Scientist: The target is a DUF1857 family protein from Streptomyces. Its site takes in a strand near the start of the chain, nearby strand and loop residues, and a helical surface.

The target sequence is: MTTLSWTVPMYLPETPSGIQVNNEELWHAMVHKAQDPAKYVPYITGCEVLEEYADGLLREITYADGRKVSERVVYEPPTRMTFQAHNDPDVAEIVNEIGTDGDGRPTFTLRLTLTGDGQLKGQKDPEFLPHISKTFSSSLLPIVHGAINGT

The starting design, a 94-residue minibinder, is: KAKVELEVKDKELTVTFTDKDGKEYEAKFKGFDKDDPSKMYHPYPKGDNYTIIVFHLEIDGKPYFFVQVDLDGENYTFIFSFKDDKFTLVYEKN

Colleague: All the structures and effects we discuss are computed predictions, not measurements. Each candidate makes a substitution in the current lead, which at first is the starting design.

Scientist: What does isoleucine in place of the binder's His42 do to complex formation?

Colleague: It is predicted to leave it unaffected. His42, in a loop, makes a backbone-to-backbone hydrogen bond with target Thr7. Isoleucine loses that bond and only grazes target Thr7 and Pro9, at no evident cost. The current lead stays.

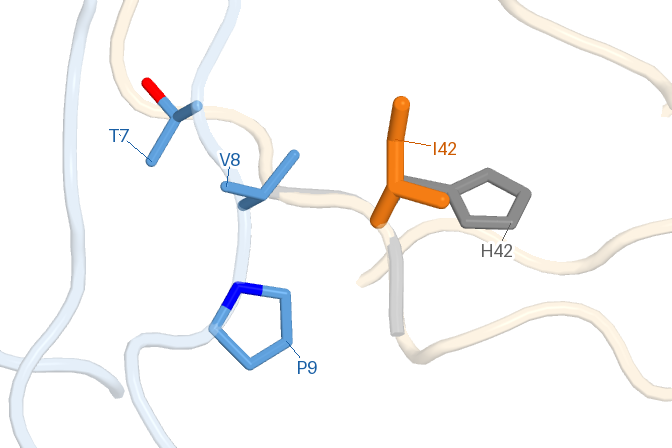
Isoleucine (orange) in place of the binder's His42 (gray), with target Thr7, Val8 and Pro9 in blue. The close-ups each come from a single predicted structure, whose polar contacts are dashed; the description keeps to bonds found in a majority of the models.

Scientist: How would you summarise phenylalanine in place of Tyr44, in the same loop?

Colleague: Unaltered binding is predicted. Tyrosine hydrogen-bonds to the backbone of target Pro9 and Tyr11. Phenylalanine loses those bonds and the packing against target Tyr11 and Leu12, but keeps Pro9, Pro13 and Leu141 and adds Val8 and Val144. The new nonpolar contacts may offset the losses. Tyr44 stays.

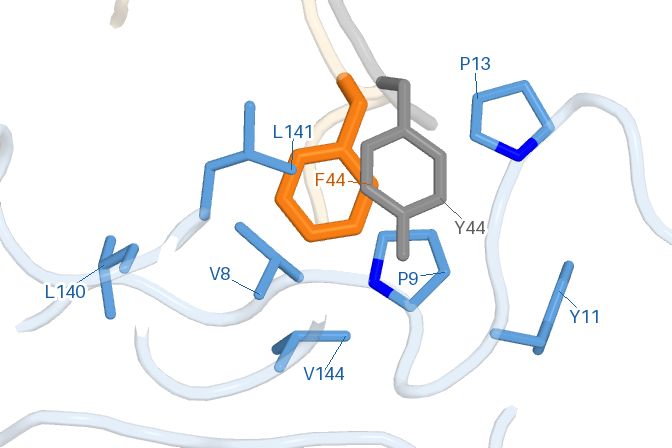
Phenylalanine in place of Tyr44, with target Val8, Pro9, Tyr11, Pro13, Leu141 and Val144.

Scientist: Would tyrosine in place of Phe66 outcompete the current lead?

Colleague: Plausibly not; they are modelled as evenly matched. Either ring, on the binder's fifth strand, rests against target Leu129 and Pro130. Binder Leu57 gains contact with that leucine too, but the added hydroxyl finds no partner on the target.

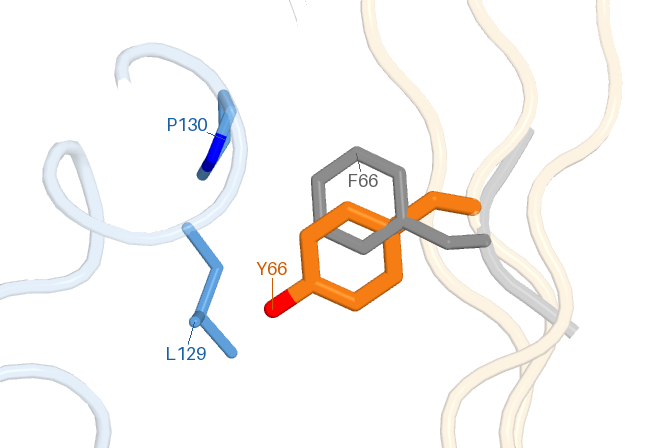
Tyrosine in place of Phe66, with target Leu129 and Pro130.

Scientist: With glutamine in place of Asp60, does the design bind more or less avidly?

Colleague: Less avidly, by prediction. From its loop, Asp60 hydrogen-bonds to the backbone of target Met1, through both its own backbone and its side chain, and also to target Gln119. The glutamine candidate cannot be placed reliably, so disruption of that network is only an inference.

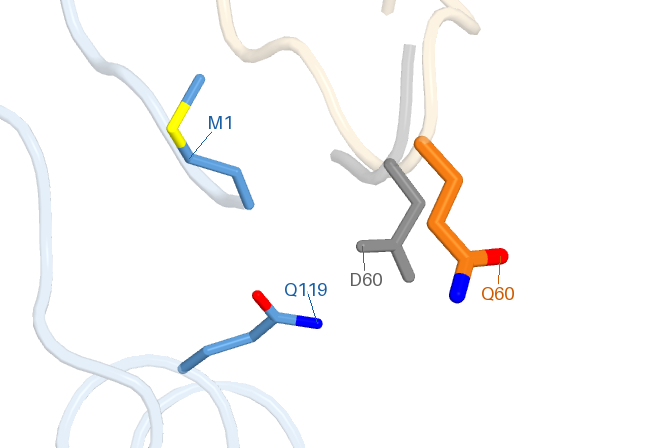
Glutamine in place of Asp60, with target Met1 and Gln119.

Scientist: How does histidine in place of Glu58 affect complex formation?

Colleague: No real change is expected. This position on the binder's fourth strand pairs with target Thr3 through the backbone, which histidine also does. Elsewhere, binder Leu57 gains contact with target Leu129, while binder Ser38 loses its hydrogen bond to target Thr7.

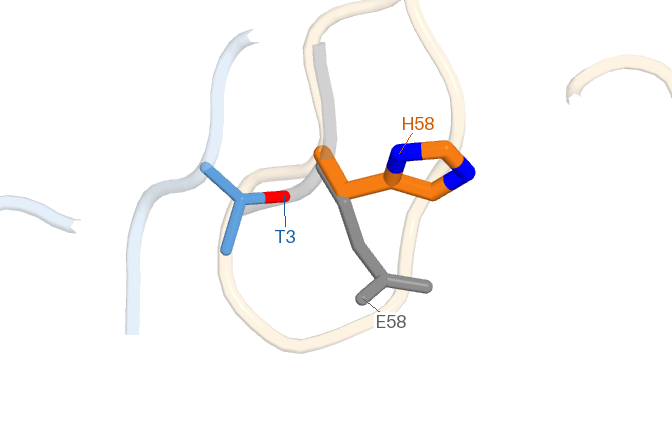
Histidine in place of Glu58, with target Thr3.

Scientist: What is the consequence of leucine in place of Asp60?

Colleague: Greatly reduced predicted binding. Leucine is branched like aspartate, but its side chain cannot hydrogen-bond to target Met1 or Gln119. That may explain the drop, though the modelled arrangement is too uncertain to show what leucine does. Asp60 stays.

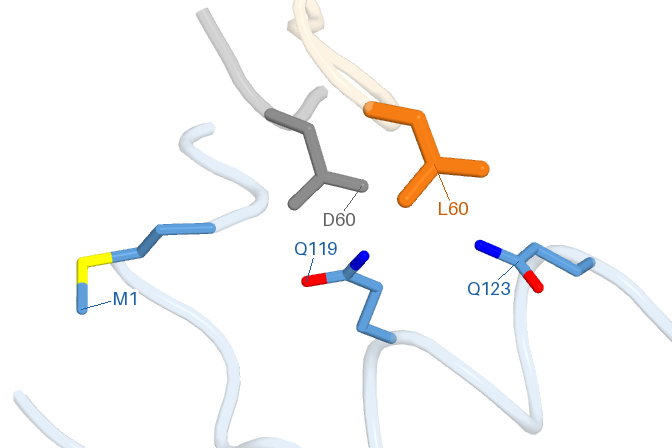
Leucine in place of Asp60, with target Met1, Gln119 and Gln123.

Scientist: Would glutamine in place of His42 beat the current lead for the target?

Colleague: Yes, the prediction suggests it would, and it becomes the current lead. Glutamine makes the same backbone hydrogen bond with target Thr7 as histidine, so the contacts do not explain the gain.

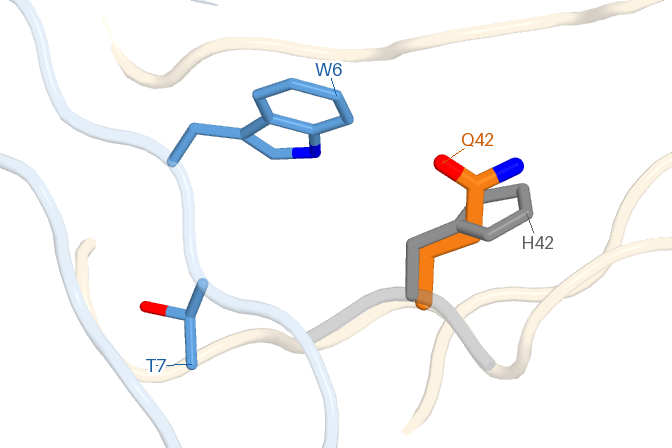
Glutamine in place of His42, with target Trp6 and Thr7.

Scientist: Next door in that loop, does isoleucine in place of Tyr41 make binding more or less avid?

Colleague: More avid, as modelled. Tyrosine lies against target Thr7 and Asp101. Isoleucine keeps Asp101 and exchanges Thr7 for target Val8 and Pro9, and binder Gln42 now reaches Val8 as well. A compact, branched hydrocarbon probably suits this nonpolar patch better. Ile41 is carried forward with Gln42.

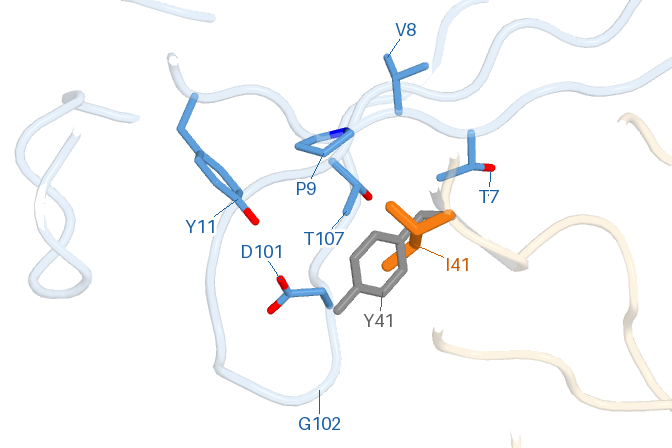
Isoleucine in place of Tyr41, with target Thr7, Val8, Pro9, Asp101 and Thr107.

Scientist: What do you predict for complex formation with glutamine in place of Phe66?

Colleague: It is predicted to be about as favourable as before. In the current lead, the ring covers target Leu129, Pro130 and Ser133. Glutamine instead hydrogen-bonds to Ser133, while binder Gln68 loses its own bond there. Binder Phe55 and Thr77 gain contact with target Ser137 and Pro130 respectively, and binder Ile41 and Leu57 let go of target Val8 and Leu129. The exchanges seem to cancel, and Phe66 stays.

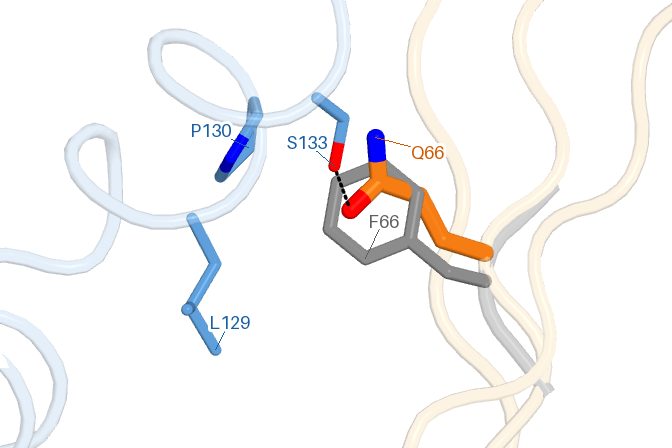
Glutamine in place of Phe66, with target Leu129, Pro130 and Ser133.

Scientist: Can you sum up alanine in place of Phe55, on the fourth strand?

Colleague: Enhanced binding is predicted. Phenylalanine touches target Leu4, Trp6 and Ser133, whereas alanine reaches only Trp6. However, binder Tyr44 now settles against target Leu12, binder Gln68 against target Ser133, and binder Thr77 against target Pro130. Removing the bulky ring may let the surrounding surfaces fit more closely. Ala55 joins the current lead.

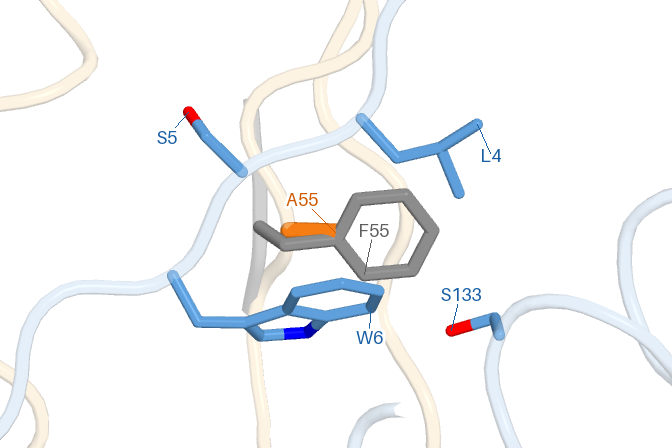
Alanine in place of Phe55, with target Leu4, Ser5, Trp6 and Ser133.

Scientist: Would glutamine in place of Lys39 outcompete that design?

Colleague: Probably not; they are predicted to be level. Both loop residues merely brush target Thr7, so the positive charge appears to contribute little.

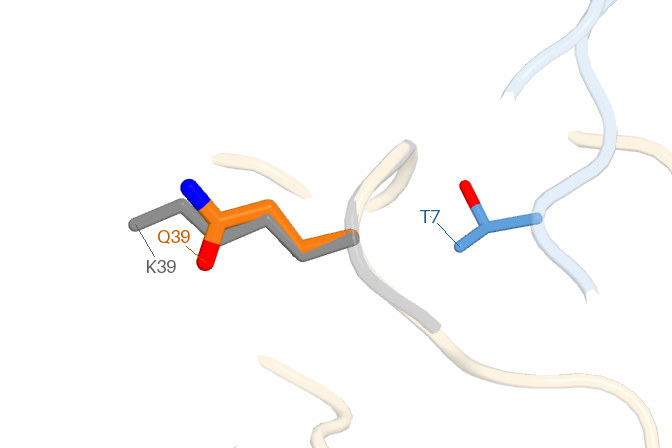
Glutamine in place of Lys39, with target Thr7.

Scientist: Is the target held more or less avidly with glutamine in place of Glu58?

Colleague: About equally avidly, in the prediction. The negative charge goes, but the backbone hydrogen bond with target Thr3 remains, and that bond needs no charged side chain.

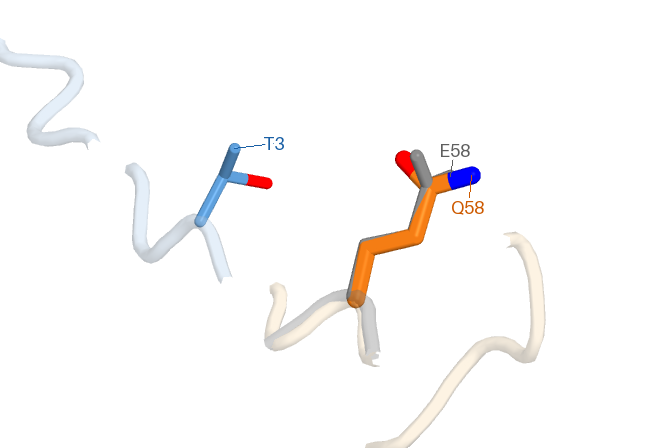
Glutamine in place of Glu58, with target Thr3.

Scientist: What happens to complex formation with asparagine in place of Lys93?

Colleague: It is predicted to be unaffected. Lys93, on the binder's seventh strand, lies against target Glu127 and forms a salt bridge with it. The shorter, neutral asparagine hardly reaches that residue. Perhaps the bridge is worth little because water competes for both charges. Lys93 stays.

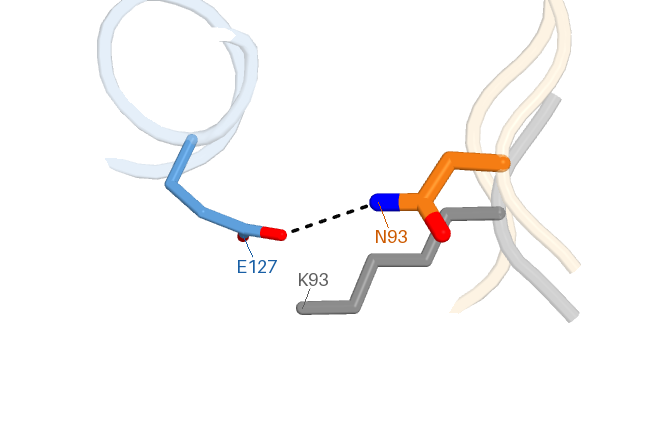
Asparagine in place of Lys93, with target Glu127.

Scientist: And the binding consequence of tryptophan in place of Asp60?

Colleague: Reduced binding is expected. Tryptophan keeps the backbone pairing with target Met1 and leans on Met1 and Gln119, but loses aspartate's side-chain hydrogen bonds to both. Binder Tyr44 and Ile53 gain contact with target Leu141 and Ser137 respectively. The extra packing apparently cannot replace the polar bonds, and Asp60 stays.

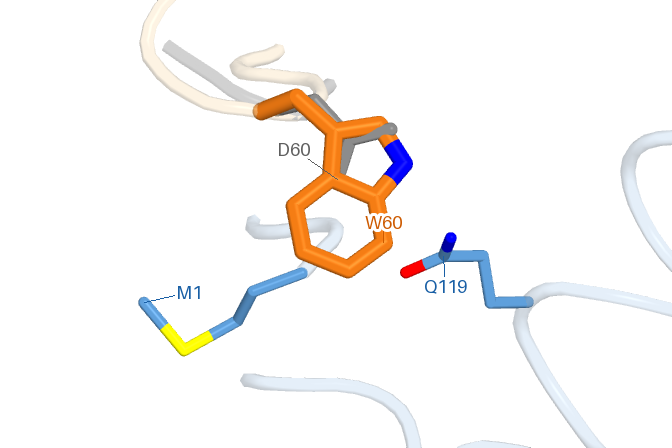
Tryptophan in place of Asp60, with target Met1 and Gln119.

Scientist: Would isoleucine in place of Glu58 win out over the current lead?

Colleague: Plausibly not; their computed binding is much the same. The backbone bond to target Thr3 persists. Binder Tyr44 trades target Leu12 for Leu141, and binder Ile53 gains target Ser137. Binder Gln68 loses its packing against target Ser133, and binder Tyr91 its hydrogen bond to the backbone of target Pro126. Glu58 stays.

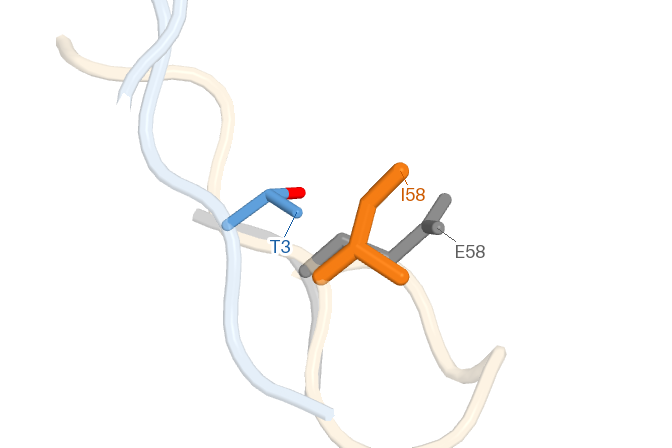
Isoleucine in place of Glu58, with target Thr3.

Scientist: With histidine in place of Gln42, restoring the starting residue, is binding more or less avid?

Colleague: Equally avid, by prediction. Histidine keeps glutamine's backbone pairing with target Thr7 and its contact with Val8, and adds packing against target Trp6 and a hydrogen bond to the Thr7 backbone. Glutamine's earlier advantage may therefore depend on its surroundings, which now include binder Ile41 and Ala55. Gln42 stays.

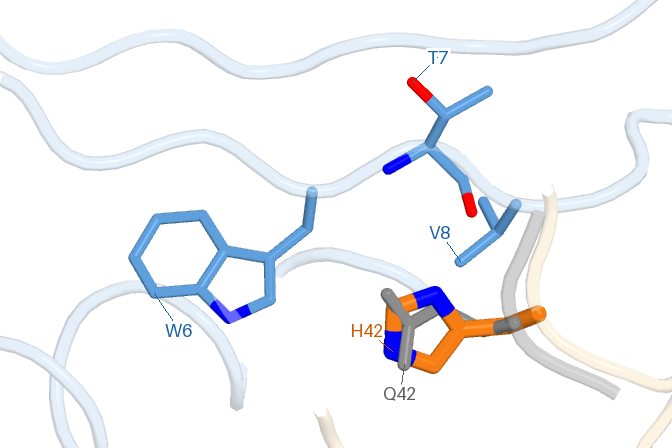
Histidine in place of Gln42, with target Trp6, Thr7 and Val8.

Scientist: How does complex formation respond to tyrosine in place of Leu57?

Colleague: It is predicted to be strongly disfavoured. Leu57, on the binder's fourth strand, nestles against target Leu4 and Leu129. Tyrosine keeps both, reaches target Ser133 and hydrogen-bonds to the Leu129 backbone, while binder Tyr91 switches its hydrogen bond from target Pro126 to Glu127. These contacts alone do not explain so large a loss. A bigger, more polar ring may fit poorly between the target's leucines. Leu57 stays.

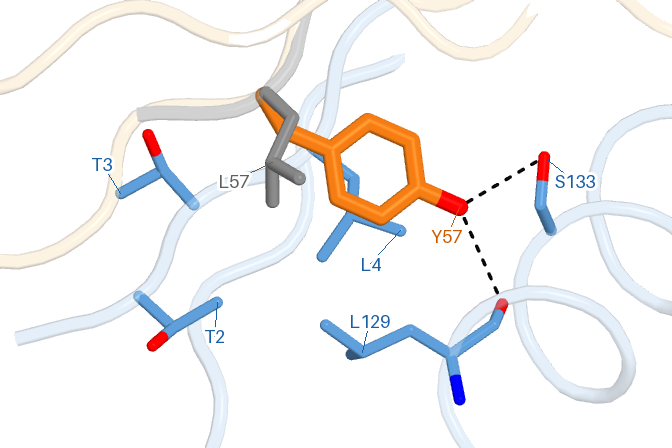
Tyrosine in place of Leu57, with target Leu4, Leu129 and Ser133.

Scientist: What is your summary of asparagine in place of His56, on the same strand?

Colleague: Unaltered predicted binding. Either residue pairs with target Ser5 through the backbone, which probably explains the tolerance. Binder Ile53 gains contact with target Ser137, without evident benefit.

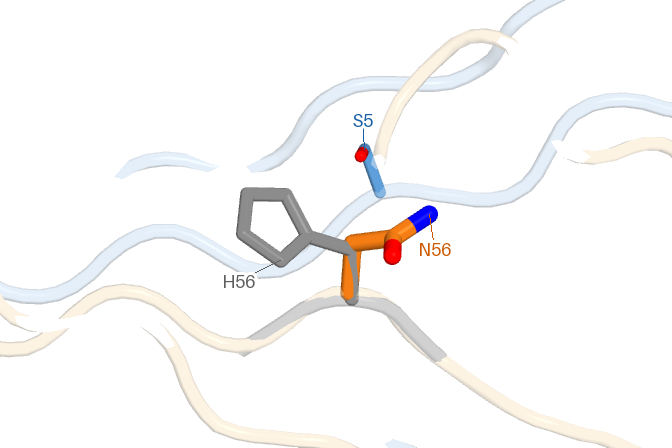
Asparagine in place of His56, with target Ser5.

Scientist: Which design ranks best overall?

Colleague: The one with isoleucine in place of Tyr41, glutamine in place of His42 and alanine in place of Phe55. It is predicted to bind far better than the starting design, and its interface is modelled with confidence.

Its sequence is: KAKVELEVKDKELTVTFTDKDGKEYEAKFKGFDKDDPSKMIQPYPKGDNYTIIVAHLEIDGKPYFFVQVDLDGENYTFIFSFKDDKFTLVYEKN

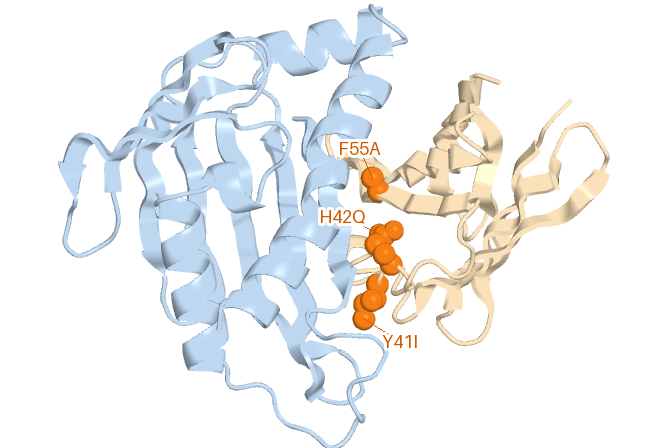
The whole final complex, with the target pale blue, the binder pale orange and the side chains of binder Ile41, Gln42 and Ala55 as orange spheres.

Scientist: So what does this target want from a binder?

Colleague: The predictions favour backbone pairing along the start of the target chain, with binder positions 60, 58, 56 and 42 meeting target Met1, Thr3, Ser5 and Thr7 respectively. Binder positions 56 and 58 accept every side chain tried. At 42, glutamine is favoured early on, though histidine matches it in the final setting.

Among the binder's other side chains, the predictions favour a short, hydrogen-bonding aspartate at 60, a leucine at 57 against target Leu4 and Leu129, a small residue at 55 beside target Trp6, and a branched nonpolar one at 41 against target Val8 and Pro9. Binder Tyr44, Phe66 and Lys93 extend the interface, but each tolerates the replacements tried.

They argue against glutamine, leucine or tryptophan at binder position 60, tyrosine at 57, and keeping the starting aromatic rings at 41 and 55. On this target, the fit of a side chain appears to matter more than how many residues it touches.